Editing a minibinder against a HicA family toxin

The binder covers a largely hydrophobic surface formed by helices and neighbouring loops on a HicA family addiction module toxin from unclassified Elusimicrobiota.

Target sequence: MSHLIPLHWQRIEKAILHFGCKYIGQEGSHRKYWREGFTRPIILPVYKEVPKFIIAQIIKKYVKVLGIIFPIDKS

Starting binder, 75 residues: ESDLSSDEKLLYALVQISKAKESKPNARPALRRARSLLVDVAKENGFSEEFIEKIANSSPDESLEAVKYILEELQ

In silico complex, binder last:
């Protein structure tokens, strides 16, 4: 059974940028990204192994933003 | 890419779902890519064939719900 695993920050950044986010700055070892629809920026630690819970939170944020920008009419 | 982790496949599937929901000329190819990524994640993580078939024929909204379900099961 496979699980979510830690990833290098640059692999996650690539996906963030493809989602349409822009780099808006860095505070310490944490980079910030933003796009319209987010209530708070995505915070990405500049780590060789970004913990899986941070990756999961980014995924959850994408899901939430898509529901706001494109309201679901199925349910 | 063949070396994408399940996390990355989920992130990129959300990128493709976003494109599909925008109703642009690239909506159908984007939905196909999202379905393929999510099928891969579901197979890699031992989800049922019934769920996998559901993903393969999913609408953009259904694909988004599949991401939510997968994420909850893998946490």
């Amino acid at each position: 059974m496979s699980h979510l695993i830690p990833l290098h920050w640059q692999r996650i950044e690539k996906a963030i940028l493809h989602f349409g986010c822009k780099y808006i700055g860095q505070e310490g070892s944490h980079r910030k990204y933003w796009r319209e629809g987010f209530t708070r920026p995505i915070i990405l630690p500049v780590y060789k192994e970004v913990p899986k819970f941070i990756i999961a939170q980014i995924i959850k944020k994408y899901v939430k933003v898509l529901g706001i920008i494109f309201p679901i009419d199925k349910s | 890419e063949s070396d994408l982790s399940s996390d990355e496949k989920l992130l990129y599937a959300l990128v493709q779902i976003s494109k599909a929901k925008e109703s642009k000329p690239n909506a159908r190819p984007a939905l196909r890519r999202a379905r393929s990524l999510l099928v891969d994640v579901a197979k890699e993580n031992g989800f049922s064939e019934e769920f996998i078939e559901k993903i393969a024929n999913s609408s953009p909204d259904e694909s988004l719900e599949a991401v939510k379900y997968i994420l909850e099961e893998l946490q």

Binder helix 1 lies across target Arg11, Ala15, His18, Phe19 and Ile59, while helix 4 meets target Ala56, Ile59, Val63 and Leu66. All structures and binding effects here come from prediction, and none is measured. Each design edits the baseline, the best binder so far. Edited positions belong to the binder, and their partners are marked as target residues.

Design 1. Provided Leu10 to Ile, Tyr12 to Trp and Val67 to Tyr are present, the binder's predicted hold loosens greatly. Ile10 in helix 1 only grazes target Ile59, which leucine packs against. Trp12 trades target Ala15 for Lys14, and Tyr67 reaches target Ile59 and Val63. Binder Asp7 and Leu11 also lose contacts, so the helix may sit less well. The baseline stays.

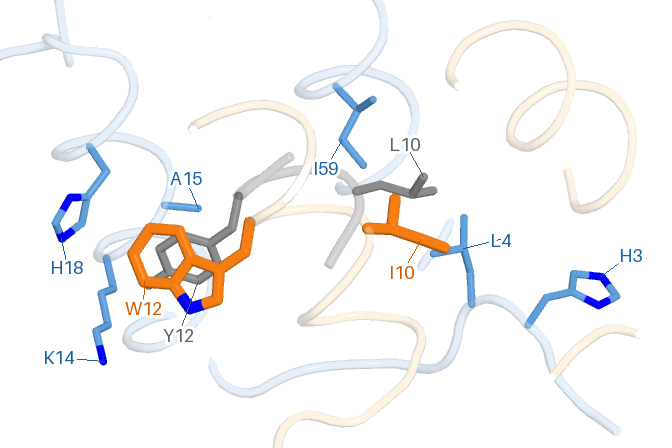
Tyr12 to Trp and Leu10 to Ile near target Lys14, His18 and Ile59, with old side chains gray, new ones orange and target residues blue. Throughout, dashed lines are the polar contacts of just the one model drawn; the discussion ignores those that don't recur across predictions.

Design 2. Tyr12 to Asn, Asp61 to Ala and Leu71 to Phe make predicted binding much weaker. Asn12 gives up the ring's packing on target Ala15 and His18, a plausible cost. Ala61 still meets target Ile72, and Phe71 in helix 4 adds target Lys60 to Ala56 and Ile59. None is kept.

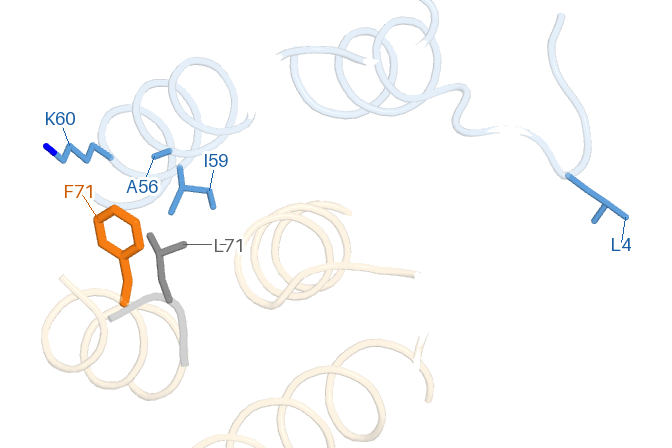
Leu71 to Phe beside target Ala56, Ile59 and Lys60.

Design 3. In the binding region, Leu10 to Ile, Leu11 to His, Asn45 to Thr and Leu71 to Asn strongly disfavor modelled binding. No reliable bound arrangement emerges. All three original leucines touch target Ile59, so placing polar groups at two of them probably spoils a hydrophobic core. The baseline is unchanged.

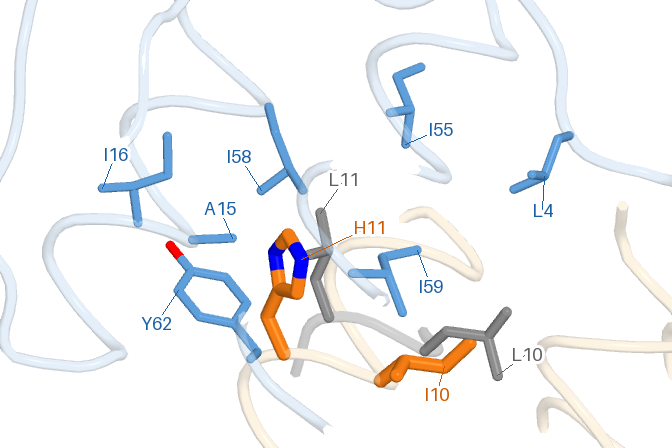
Leu11 to His and Leu10 to Ile near target Ala15, Ile59 and Tyr62.

Design 4. Expected effect on affinity of Ser6 to Thr, Asp7 to Asn and Leu64 to Ile: beneficial. Thr6, early in helix 1, packs on target Leu4, which serine only brushes. Asn7 keeps target Ile55 but loses target Leu4 and a hydrogen bond to the target Ile5 backbone. Ile64 retains target Val63 and Leu66. Removing a charge beside hydrophobic residues may help, though no edit is isolated. This becomes the baseline.

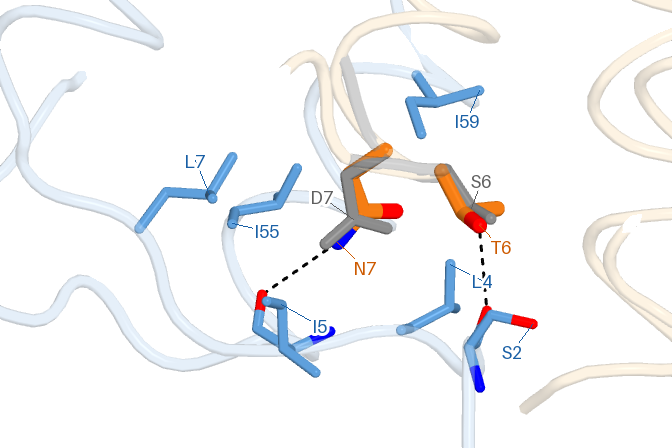
Asp7 to Asn and Ser6 to Thr near target Leu4, Ile5 and Ile55.

Design 5. Leu11 to Ile, Tyr12 to His, Val15 to Tyr and Leu74 to Ile make the binder engage the target far worse in the model. Ile11 loses target Tyr62, and the smaller His12 ring scarcely reaches target His18. Tyr15 keeps target His18 and Phe19, and Ile74 keeps target Leu4. Binder Leu14 and Ile64 each lose a partner, suggesting a poorer overall fit. The edits are dropped.

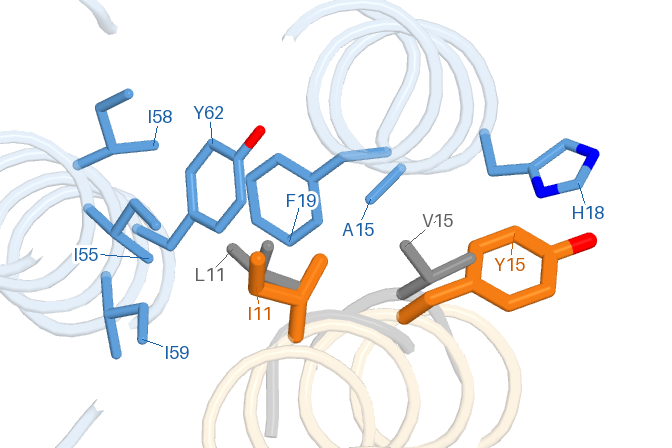
Leu11 to Ile and Val15 to Tyr near target His18, Phe19, Ile59 and Tyr62.

Design 6. By the model's reckoning, the variant with Thr6 to Ser, Tyr12 to Trp, Lys21 to Leu and Asp61 to Asn binds more strongly than the baseline. Trp12 spreads its larger ring over target Lys14, Ala15 and His18. Ser6 forms a backbone hydrogen bond with target His3. Leu21 and Asn61 keep target Phe70 and Ile72 respectively, now without charges beside those nonpolar side chains. Trp12 also appears in design 1, so it cannot guarantee a gain. All four edits carry forward.

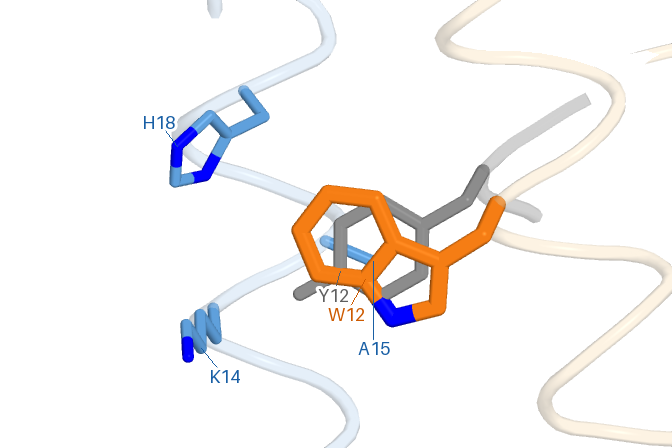
Tyr12 to Trp against target Lys14, Ala15 and His18.

Design 7. With Leu14 to Ala, Val15 to Leu and Glu44 to Lys, the modelled hold loosens sharply. Ala14 keeps target Tyr62 but loses Ile59 and Val63, probably leaving a gap mid-interface. Leu15 loses target Ala15, and Lys44 in helix 2 lacks the glutamate's contact with target His3. The baseline stands.

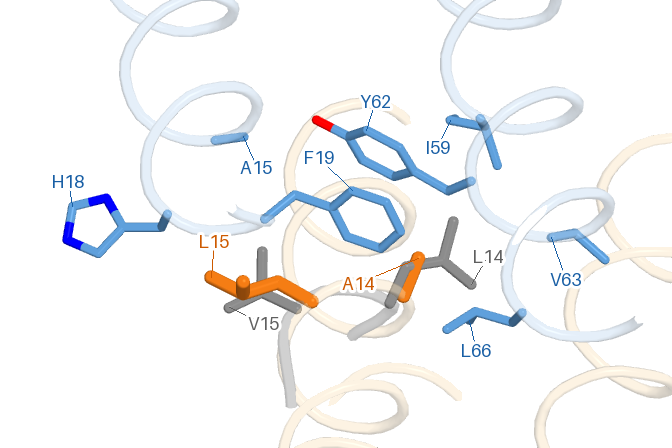
Leu14 to Ala and Val15 to Leu near target Ala15, Ile59, Tyr62 and Val63.

Design 8. Glu8 to Ser, Leu10 to Arg and Leu11 to Phe make computed binding far weaker. The binder's placement is uncertain, so explanations rest on the old contacts. Serine cannot replace the salt bridge to target Arg11, arginine would bring charge to target Ile59, and phenylalanine may crowd the site between target Ile12, Ala15, Ile55 and Ile59. None is retained.

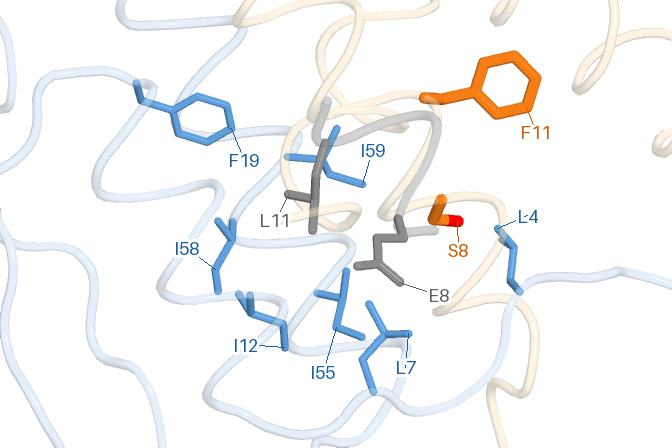
Leu11 to Phe and Glu8 to Ser, overlaid on the baseline's pose near target Leu7, Ile12, Ile55 and Ile59.

Design 9. Glu8 to Ile, Val15 to Asp, Ile64 to Thr and Leu74 to Gly heavily disfavor predicted binding. The model finds no dependable complex. Likely costs are the missing salt bridge to target Arg11, a carboxylate facing target Ala15 and Phe19, and less hydrophobic cover from helix 4. The baseline remains.

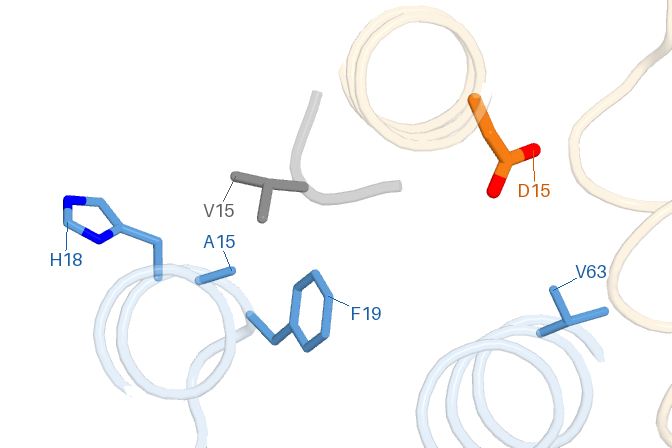
Val15 to Asp, overlaid on the baseline's pose near target Ala15, His18 and Phe19.

Design 10. Predicted effect on affinity of Leu11 to Ile, Val15 to Ile and Leu71 to Val: strongly detrimental. Ile11 loses target Ile12 and Ile55 while gaining Phe19. Ile15 and Val71 keep their partners, but binder Trp12 slips off target Lys14 and Ala15. Shape seems to matter even among similar hydrophobic residues. The edits are discarded.

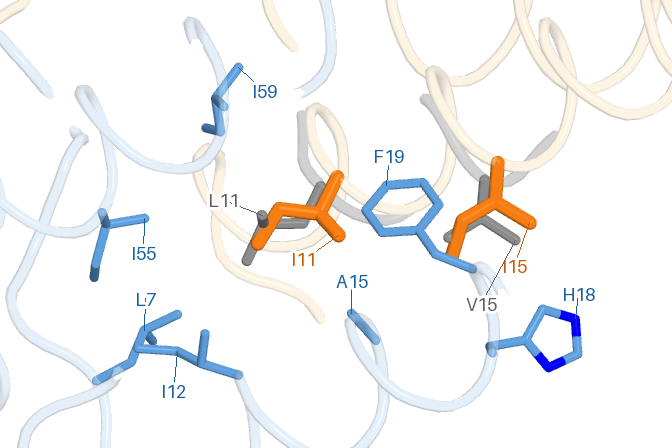
Leu11 to Ile and Val15 to Ile near target Ile12, Ala15, Phe19 and Ile55.

Design 11. Asn7 to Gly, Leu14 to Val and Ser18 to Gly make the binder bind better in the model. Val14 keeps target Ile59, Tyr62 and Val63 and adds Phe19, while binder Leu21 gains target Leu66. Both glycines touch the target only lightly, and the asparagine's hydrogen bond to the target Ile5 backbone disappears. Smaller side chains may let helix 1 settle more snugly. This is the new baseline.

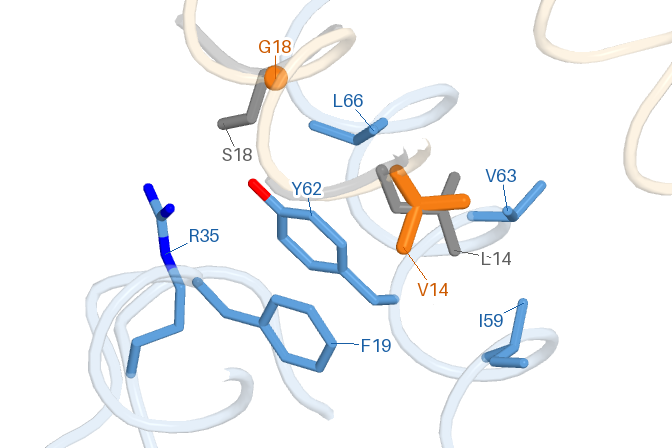
Leu14 to Val and Ser18 to Gly near target Phe19, Ile59, Tyr62 and Val63.

Design 12. The variant with Asn61 to Ile, Leu71 to Trp and Leu74 to Tyr is reckoned a much weaker binder than the baseline. All three helix 4 positions keep their partners. However, binder Val14 loses target Ile59, and binder Gln75 loses its hydrogen bond to target Lys60. The bulky rings may prop the surfaces apart. Nothing carries forward.

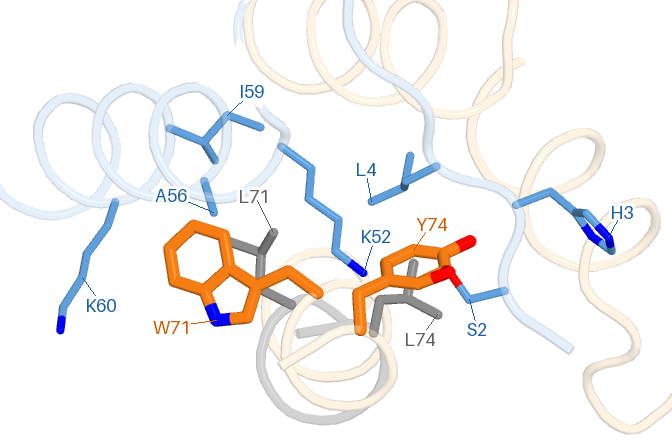
Leu71 to Trp and Leu74 to Tyr near target Leu4, Ala56, Ile59 and Lys60.

Design 13. Given Ser6 to Asn, Leu11 to Val and Glu22 to His, the hold is expected to loosen. Asn6 gains a hydrogen bond to the target His3 backbone, but His22 forfeits a salt bridge to target Arg35. Val11, like isoleucine in design 10, exchanges target Ile12 and Ile55 for Phe19, and binder Leu10 and Val14 both lose target Ile59. Thinner central packing may outweigh the new bond. The baseline stays.

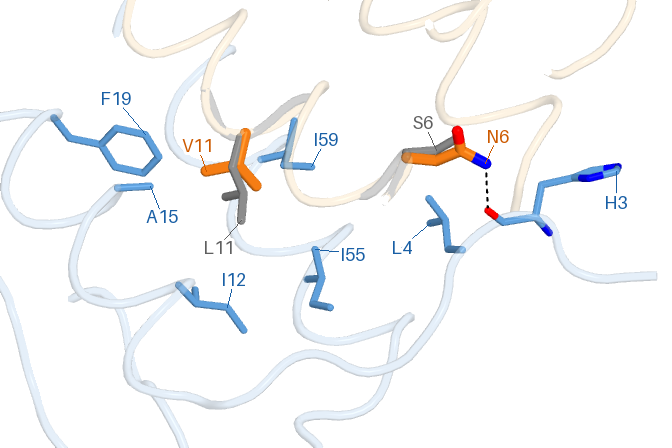
Leu11 to Val and Ser6 to Asn near target His3, Ile12, Phe19 and Ile55.

Design 14. Glu8 to Arg, Asn45 to Lys, Asn61 to Ser and Glu72 to Lys weaken predicted binding. Arg8 still packs on target Leu7 and Arg11, but the salt bridge becomes a meeting of like charges, probably repulsive. Lys45 bonds to the target His3 backbone, Ser61 keeps target Ile72, and position 72 has no lasting contact either way. None is adopted.

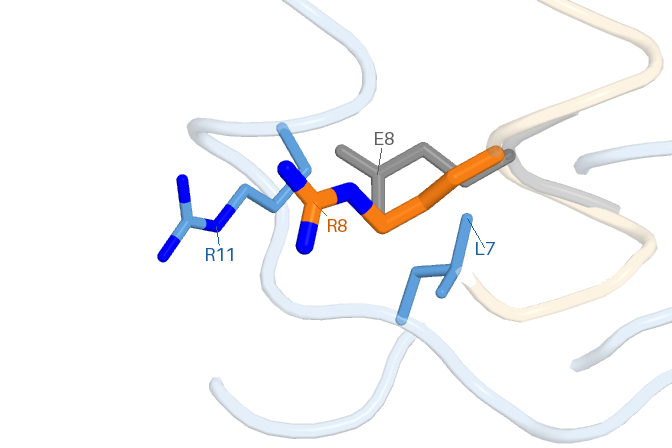
Glu8 to Arg beside target Leu7 and Arg11.

Design 15. Gly7 to Asn, Trp12 to Tyr, Val15 to Thr and Leu21 to Tyr greatly disfavor computed binding. Asn7 regains its hydrogen bond to the target Ile5 backbone, yet Tyr12 loses target Lys14, Thr15 loses target Ala15 and Tyr21 loses target Leu66. Binder Leu11 and Val14 also shed contacts. Packing along helix 1 appears to matter more than that bond. The baseline holds.

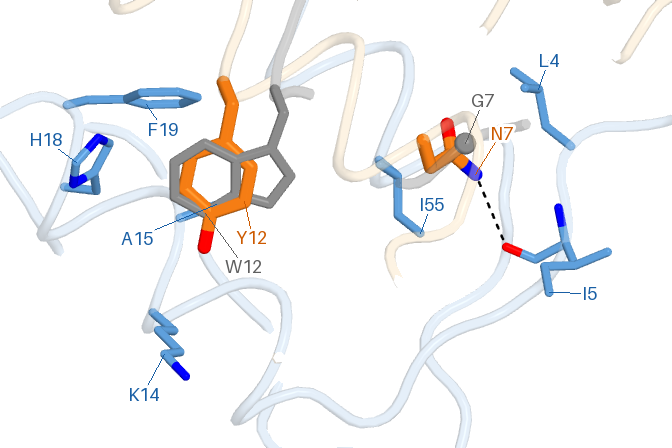
Gly7 to Asn and Trp12 to Tyr near target Ile5, Lys14, Ala15 and His18.

Design 16. Modelled effect on affinity of Leu11 to Tyr, Val14 to Ala, Leu21 to Phe and Glu22 to Asp: very detrimental. Tyr11 reaches more widely and bonds to the target Ile55 backbone. Ala14 again keeps only target Tyr62, Phe21 loses target Leu66, and the shorter Asp22 lacks the salt bridge to target Arg35. Extra contact at one position apparently cannot offset these losses. The edits are set aside.

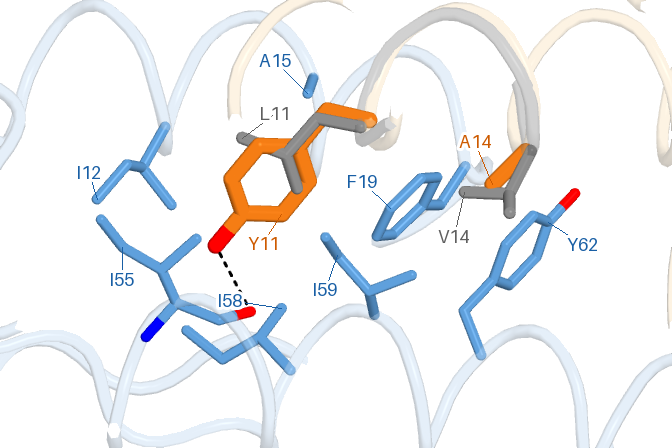
Leu11 to Tyr and Val14 to Ala near target Phe19, Ile55, Ile59 and Tyr62.

Design 17. Leu4 to Lys, Glu8 to Met, Glu22 to Ile and Gln75 to Asn make predicted binding worse. Met8 and Ile22 preserve packing but remove the salt bridges to target Arg11 and Arg35, a likely cost even though binder Asp3 now pairs with target Arg11. Lys4 has no stable contact, and Asn75 loses target Ala56 and Lys60. The baseline is retained.

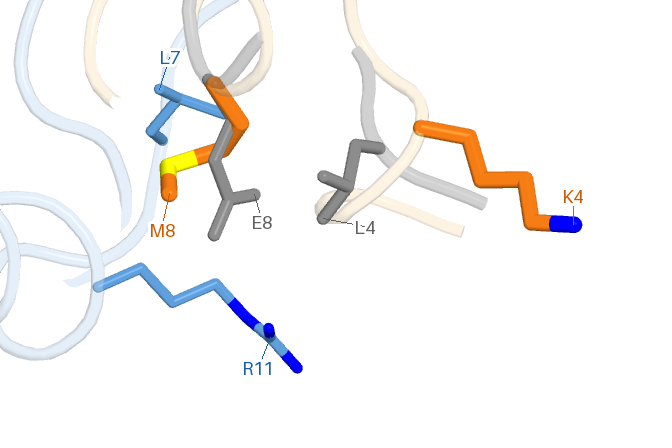
Glu8 to Met and Leu4 to Lys near target Leu7 and Arg11.

Design 11 is the best overall, with a confidently modelled interface and far better predicted binding than the start. It carries Asp7 to Gly, Tyr12 to Trp, Leu14 to Val, Ser18 to Gly, Lys21 to Leu, Asp61 to Asn and Leu64 to Ile.

Final binder: ESDLSSGEKLLWAVVQIGKALESKPNARPALRRARSLLVDVAKENGFSEEFIEKIANSSPNESIEAVKYILEELQ

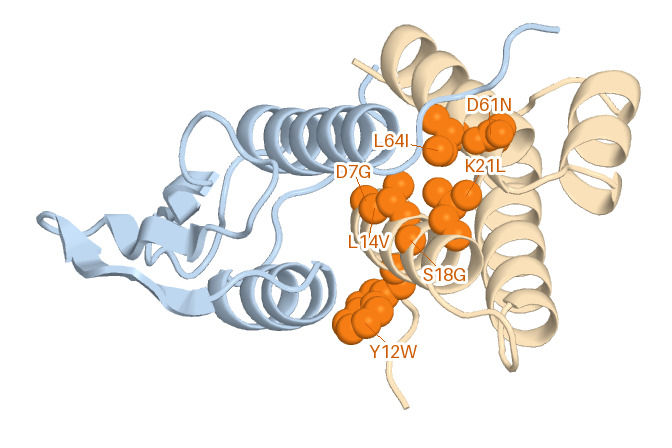
The final complex, with the target pale blue, the binder pale orange and side chains that differ from the start as orange spheres.

Because edits always come in groups, single-position preferences are inferences. The predictions favor a closely fitted aliphatic core of binder Leu10, Leu11, Val14, Val15 and Leu71 over target Ala15, Phe19, Ile59 and their neighbours. Around it they favor Trp12 across target Lys14 and His18, Leu21 on target Leu66 and Phe70, Leu74 on target Leu4, and glycines at binder positions 7 and 18. At the edges, binder Glu8 and Glu22 pair with target Arg11 and Arg35.

The predictions argue against polar or bulky aromatic residues in the core, alanine at binder position 14, and giving up either salt bridge. Every design that replaces binder Leu10, Leu11, Val15 or Leu71 fares worse, even when the replacement is chemically similar.